# Designing a minibinder for isopentenyl-diphosphate delta-isomerase

The target is isopentenyl-diphosphate delta-isomerase from Chitinophagaceae.

Target sequence: MPARIRLLKLSTIYLYSMEAQVILVNEQDEATGVMEKMEAHRKGLLHRAFSVFIMNDAGEMLLQQRALDKYHSGGLWTNTCCSHPLPGETVEAAAHRRLFEEMGFDCPLTGLFQFTYRTAFGNGLIEHEYDHVLSGTYNGVINPDPNEVNEYRYMSITAITQLLATQPTQFTSWFTLAFPKVIERLKV

Starting binder: QDELEDILDEFLLQLQLRFARFLRAVRRAHHHHHHHGGGSRFSRFHHHHRHRRAIRRPLRNFLRYVPLLFKRYREKVAEYRRRQRRRRR

Here is the predicted structure of the unmutated complex.
């Protein structure tokens, strides 16, 4: 049974503190501990993350614009959903949970690949992540959480490719790295 | 039966996490008021208004989420029950 069943019996205070933590990992994605999220970013420590890429039946990718007050990369465009699993949570469970929390929908997800990246932000934070990339298809109603998502948009692969070439600073750093890899894997 | 328990546990986890986010948002909004300064009577009046605003938006966001979460729960239970009927055949 997934670890999320055990989490359900915990107090709200414990769940509150868990949302502030990330799972530290080595280069093989083996858990080495937990750490408060901002501290992990200040120290540039490698931690587990995931990125969800949703397509519609027209072959367009669902992008979100991050809310302006996010702790980094606010106002930038990115893939459908990205976040961190809670301590003890699988990537699959976390991806479904966060997709629903951020975008108000759920759908089947398939793991595509994993990669490690490191990016220094201008505010003294460093993102160093072992990123699990997942994809899915969805054509229904989207109900974004305005505290997390400023706007969303379906956009063709061609349009995204052109914008990355001409305006790369409008996108999150991880999206710039992940997008070409995702397009390669989704081709038949 | 374990799958129904998992579906319920997931629903409760998401509800509790969202409530924890509500509490955190209220606390953060209240904390940010500490740098406003001023000891005037007008300052005390504005403090009361800022406190009420600090709760209103997080509460609205929480209450907007709850119906979506119940809908997700009902859909998962319905899907499970459809699979159970197929297995009985």
């Amino acid at each position: 049974m997934p670890a999320r069943i055990r989490l359900l019996k915990l107090s709200t205070i414990y769940l509150y503190s868990m949302e502030a933590q990330v799972i530290l990992v080595n280069e093989q994605d083996e858990a080495t501990g937990v750490m408060e999220k901002m501290e992990a970013h200040r120290k540039g420590l490698l931690h587990r993350a995931f990125s969800v890429f949703i397509m519609n039946d027209a072959g367009e990718m669902l992008l979100q614009q991050r809310a302006l007050d996010k702790y980094h990369s606010g106002g930038l465009w990115t893939n459908t959903c990205c976040s961190h699993p809670l301590p003890g949570e699988t990537v699959e469970a976390a991806a479904h949970r966060r997709l629903f929390e951020e975008m108000g929908f759920d759908c089947p997800l398939t793991g595509l690949f994993q990669f490690t990246y490191r990016t220094a932000f201008g505010n003294g934070l460093i993102e160093h992540e072992y990123d699990h990339v997942l994809s899915g298809t969805y054509n229904g109603v989207i109900n974004p959480d305005p505290n997390e998502v400023n706007e969303y948009r379906y956009m063709s692969i061609t349009a995204i490719t052109q914008l990355l070439a001409t305006q790369p600073t409008q996108f999150t750093s991880w999206f710039t790295l992940a997008f070409p890899k995702v397009i390669e894997r989704l081709k038949v | 039966q374990d799958e129904l328990e998992d579906i319920l546990d997931e629903f409760l986890l998401q509800l509790q996490l969202r409530f924890a986010r509500f509490l955190r948002a209220v606390r953060r909004a209240h904390h940010h008021h500490h740098h406003h300064g001023g000891g005037s009577r007008f300052s005390r009046f504005h403090h009361h208004h800022r406190h009420r605003r600090a709760i209103r938006r997080p509460l609205r966001n929480f209450l907007r989420y709850v119906p979506l979460l119940f809908k997700r729960y009902r859909e998962k239970v319905a899907e499970y029950r459809r699979r159970q009927r197929r297995r009985r055949r």

All structures and changes in binding described here are predictions, not measurements.

## L17E

L17, in the binder's first helix, packs against target L15, E19, L86 and R97. Glutamate here is predicted to impair binding greatly, so the starting sequence remains the parent. No reliable pose emerges, perhaps because a negative charge sits poorly beside target E19 and E101.

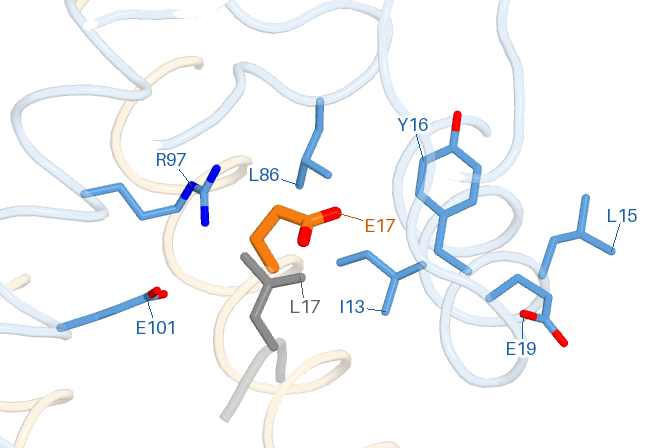
L17E near target L15, E19, L86, R97 and E101, with the old side chain gray, the new one orange and target residues blue. Here and below, any dashes link polar atoms that lie close in one sampled model; the text follows the consensus of the predictions, so the two can differ.

## L13F + R72H

Binder L13 only grazes target L7 and L15, while R72, in the second helix, lies against target F100 and forms a salt bridge with D106. The variant ranks better and becomes the parent sequence. F13 now packs on both leucines, and H72 on F100 and D106. The larger ring at 13 plausibly fills a hydrophobic gap, although either substitution could be responsible.

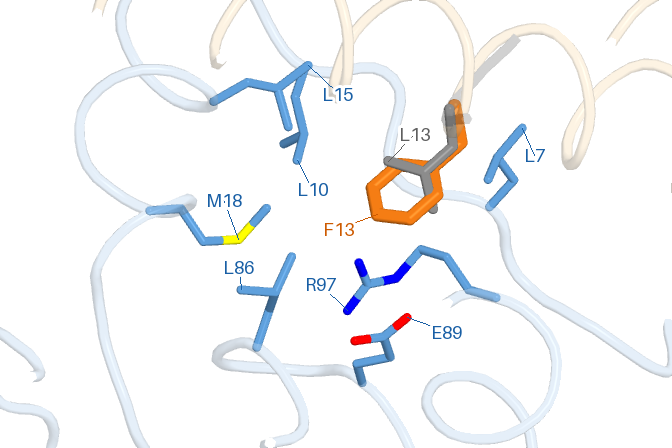
L13F near target L7, L15 and R97.

## R18K

Binder R18 forms a salt bridge with D145 in a target loop. Lysine is predicted to weaken binding and is not kept. Despite its matching charge, K18 makes no stable contact, suggesting that arginine's reach matters in this parent.

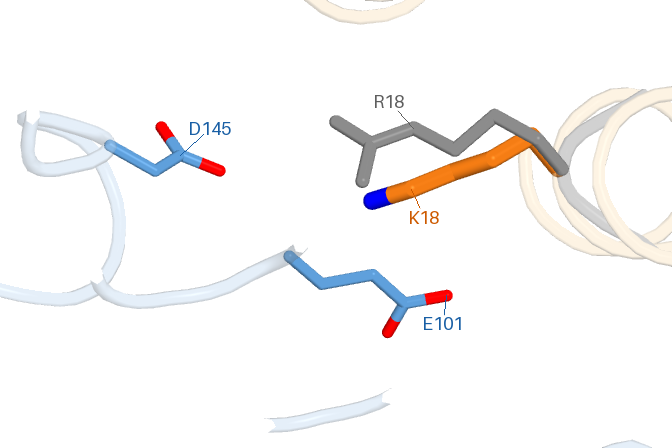
R18K near target E101 and D145.

## R18K + L23I + R27L + K76P

Binder R18 pairs with target D145, L23 packs against target Y16, R27 hydrogen-bonds to that tyrosine, and K76 brushes target D106. The variant ranks far worse and is dropped. Its placement is uncertain. R18K is already unfavorable alone, and proline may additionally disrupt the second helix.

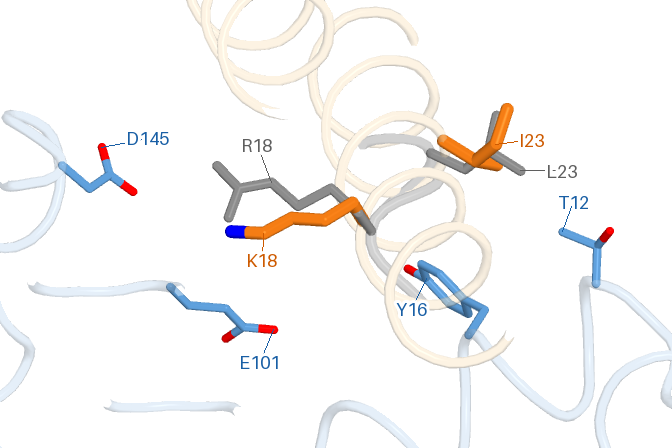
R18K and L23I near target T12, Y16, E101 and D145.

## F13W + L17F + R21G + R57Q

Binder F13 and L17 pack around target L15 and L86, respectively. R21 forms salt bridges with target E19 and E101, close to the like charges of R97 and R98, and R57 hydrogen-bonds to target N147. A much weaker binder is expected, so the parent stays. No dependable pose is found. Crowding by larger rings, or glycine removing salt bridges and loosening the helix, could explain this.

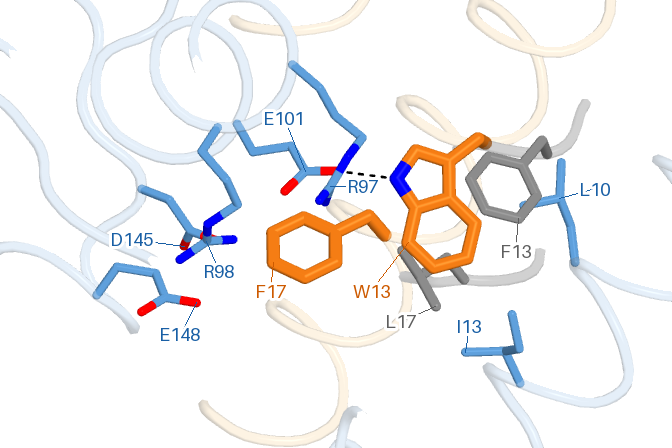
F13W and L17F near target L10, R97, R98 and E101.

## Y65F

Y65, in the binder's second helix, rests on target F100 and E101. Phenylalanine is predicted to improve binding and is carried forward. F65 keeps the same partners, so the contacts do not explain the gain. The hydroxyl may be costly to bury without a hydrogen-bond partner.

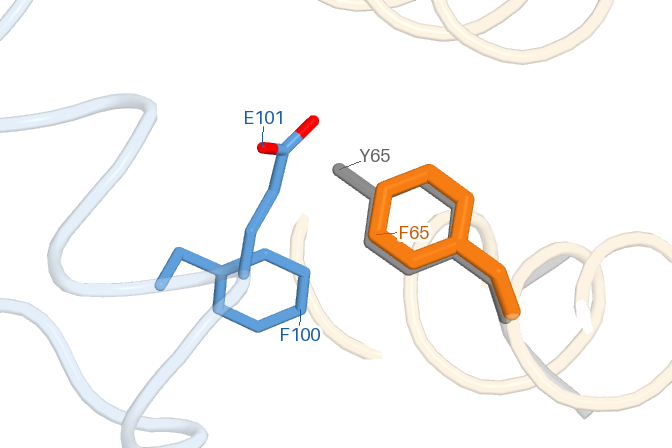
Y65F near target F100 and E101.

## L17K + L69I

Binder L17 touches target E19, L86 and R97, and L69 touches target F100. This pair ranks worse and is discarded. I69 keeps its contact, while K17 forms salt bridges with target E19 and E101 but approaches R97 and R98. The pose shifts, and binder Q14 loses its packing on R97. Repulsion may offset the new bridges in this mixed-charge patch.

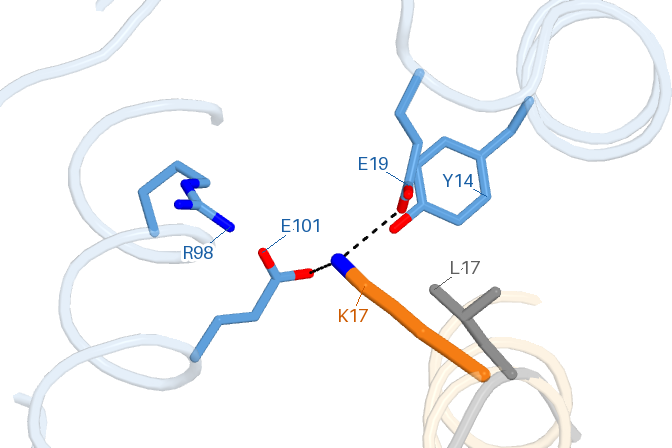
L17K near target E19, R98 and E101, with the old binder superimposed on the new pose.

## E5M + L23F

Binder E5 has no lasting contact, and L23 packs on target Y16. The variant is predicted to weaken binding sharply and is rejected. M5 reaches target R4, but F23 contacts T12 instead of Y16, and binder L17 and R24 lose packing on target E19 and A20. The ring may fit poorly, though its effect is not isolated.

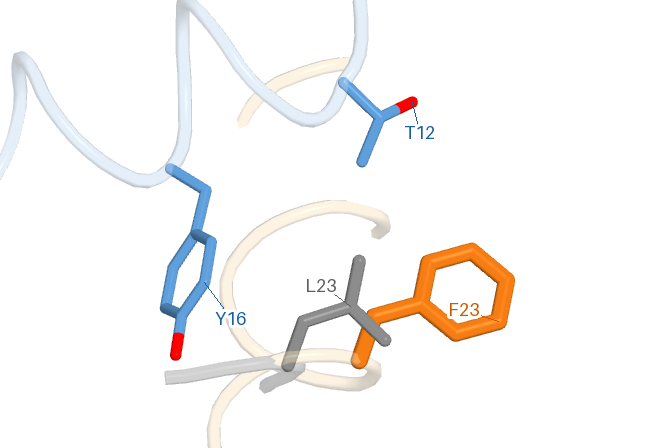
L23F near target T12 and Y16.

## L69W + H72V

Binder L69 and H72 both lie against target F100. Replacing them ranks far worse, leaving the parent unchanged. The model cannot place this variant reliably. Tryptophan may crowd F100, while valine may be too short to replace histidine.

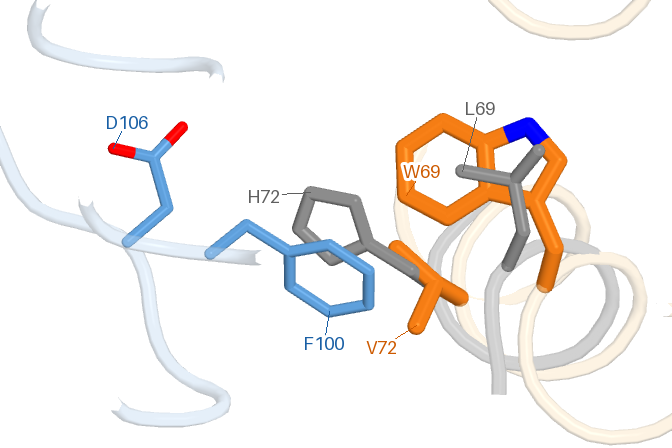
H72V and L69W near target F100 and D106, with the variant superimposed on the parent's pose.

## D2I + E5Q + Q16F + L23M

Binder D2 and E5 make no persistent contacts, whereas Q16 packs on target L15 and L23 on target Y16. The variant is expected to be a far weaker binder and is set aside. No clear pose results. The interface positions, 16 and 23, are the likelier causes.

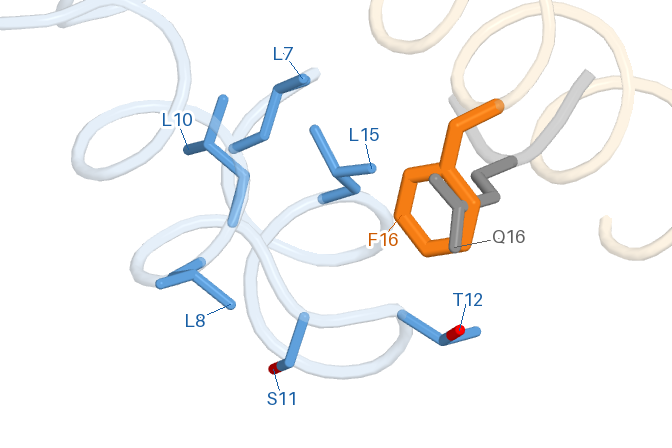
Q16F near target L10, S11, T12 and L15.

## D2E + R57E

Binder D2 makes no regular contact, and R57 now only skims target N147. The variant ranks about the same, so the parent is retained. Neither glutamate engages the target, suggesting that these positions contribute little.

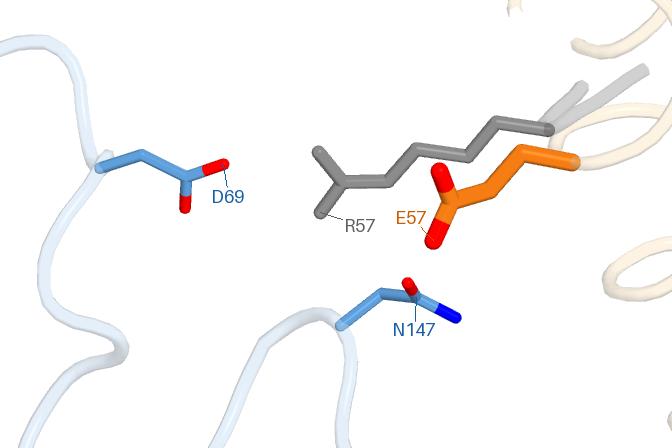
R57E near target D69 and N147.

## Q14W + R27E

Binder Q14 packs against target R97, and R27 lightly touches target Y16. Together, the substitutions are predicted to strengthen binding, and both enter the parent sequence. W14 spreads across target H96, R97 and F100, while E27 remains marginal. Tryptophan's broad ring suits aromatic and arginine neighbors, making it the likelier, though unproven, contributor.

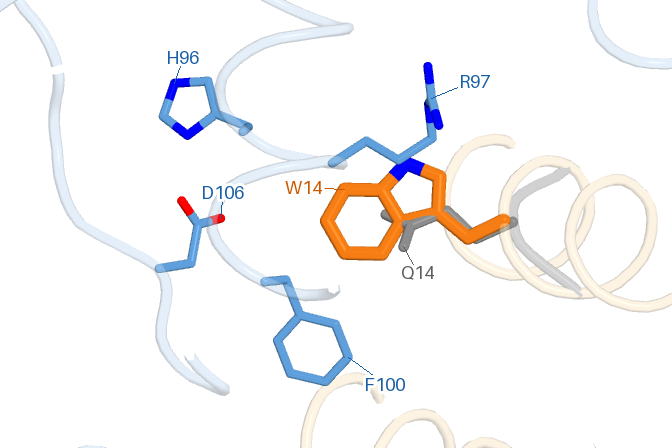
Q14W near target H96, R97, F100 and D106.

## R18K + F45R

Binder R18 bridges to target D145, while F45 has no stable target contact. This variant ranks far worse and is not adopted. It lacks a trustworthy pose. Beyond the earlier cost of R18K, losing F45 might disturb the binder's own fold.

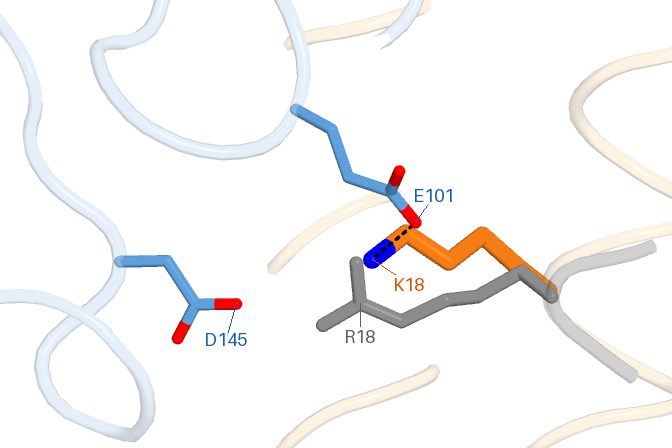
R18K near target E101 and D145.

## E10R + L17S + R18K + A20V

Binder E10 makes no consistent contact. L17 packs on target E19, L86 and R97, R18 pairs with target D145, and A20 touches target L15 and Y16. The combination is predicted to improve binding and becomes the parent.

R10 grazes target D106, and V20 extends its packing to target E19. S17 hydrogen-bonds to target R97 and E101, so a small, neutral, polar group may suit this patch better than a charge. K18 now holds the D145 salt bridge and hydrogen-bonds to the backbone of E101. Lysine's effect thus appears to depend on its neighbors, and no single substitution can take the credit.

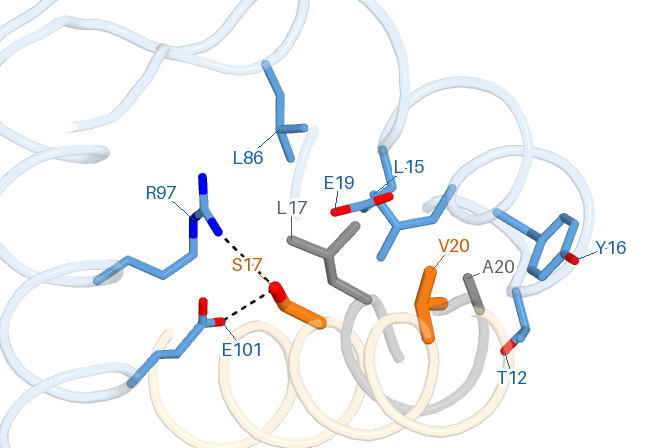
L17S and A20V near target L15, Y16, E19, R97 and E101.

## F70Y

Binder F70 has no sustained contact with the target. Tyrosine leaves predicted binding essentially unchanged and is not kept. Y70 also stays clear, which probably explains the tolerance.

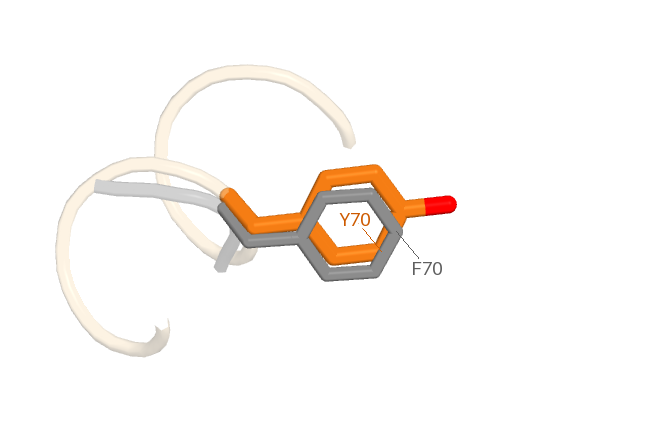
F70Y, with no target residue close enough to be drawn.

## G37L + P58L

Binder G37 does not engage the target, and P58 just brushes target N147. The variant ranks level with the parent, which stands. L37 gains no contact, while L58 packs on N147 and binder N61 switches its hydrogen bond from target D145 to N147. These changes apparently bring no net benefit.

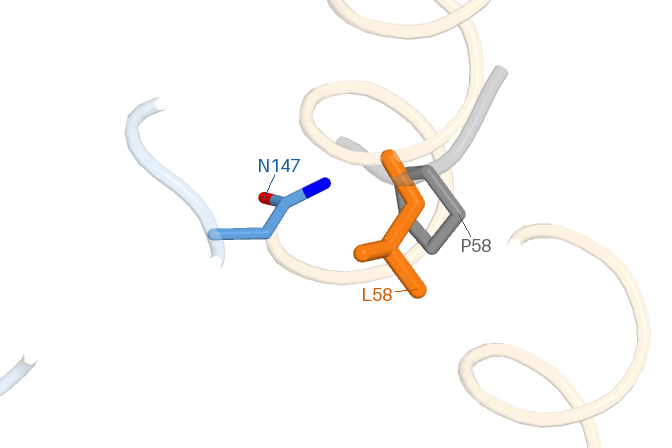
P58L near target N147.

## The final design

The best design carries E10R + L13F + Q14W + L17S + R18K + A20V + R27E + Y65F + R72H. It ranks far better than the start, and its interface is predicted with confidence.

Final binder: QDELEDILDRFLFWLQSKFVRFLRAVERAHHHHHHHGGGSRFSRFHHHHRHRRAIRRPLRNFLRFVPLLFKHYREKVAEYRRRQRRRRR

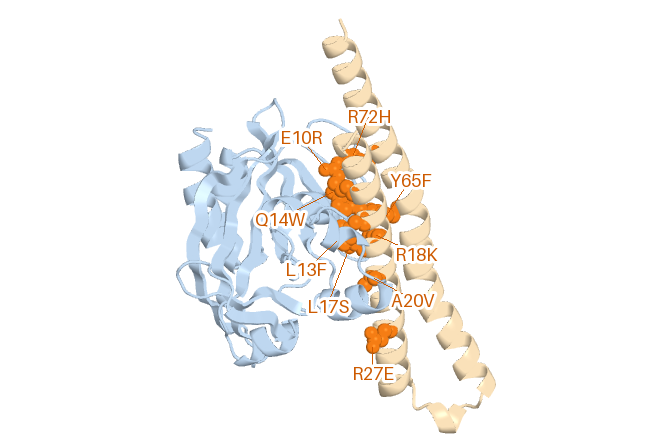
The whole final complex, with the target pale blue, the binder pale orange and side chains that differ from the start as orange spheres.

## What the target wants

The predictions favor hydrophobic and aromatic coverage of two patches. Binder F13, V20 and L23 cover the surface formed by target L7, L15 and Y16. Binder W14, F65, L69 and H72 surround target F100, with W14 also covering R97. Only the preference for phenylalanine over tyrosine at 65 is a gain isolated by a single substitution.

Between these patches, the predictions favor carefully placed polar groups. Binder S17 hydrogen-bonds to target R97 and E101, R21 pairs with target E19 and E101, and a positive residue at 18 reaches target D145. Arginine is preferred there in the earlier parent, and lysine succeeds only alongside E10R + L17S + A20V.

They disfavor a charge at binder position 17 and suggest caution in replacing R21, L23 or L69, although those are only changed in combinations. Substitutions tried at binder positions 2, 37, 57, 58 and 70 offer little predicted benefit.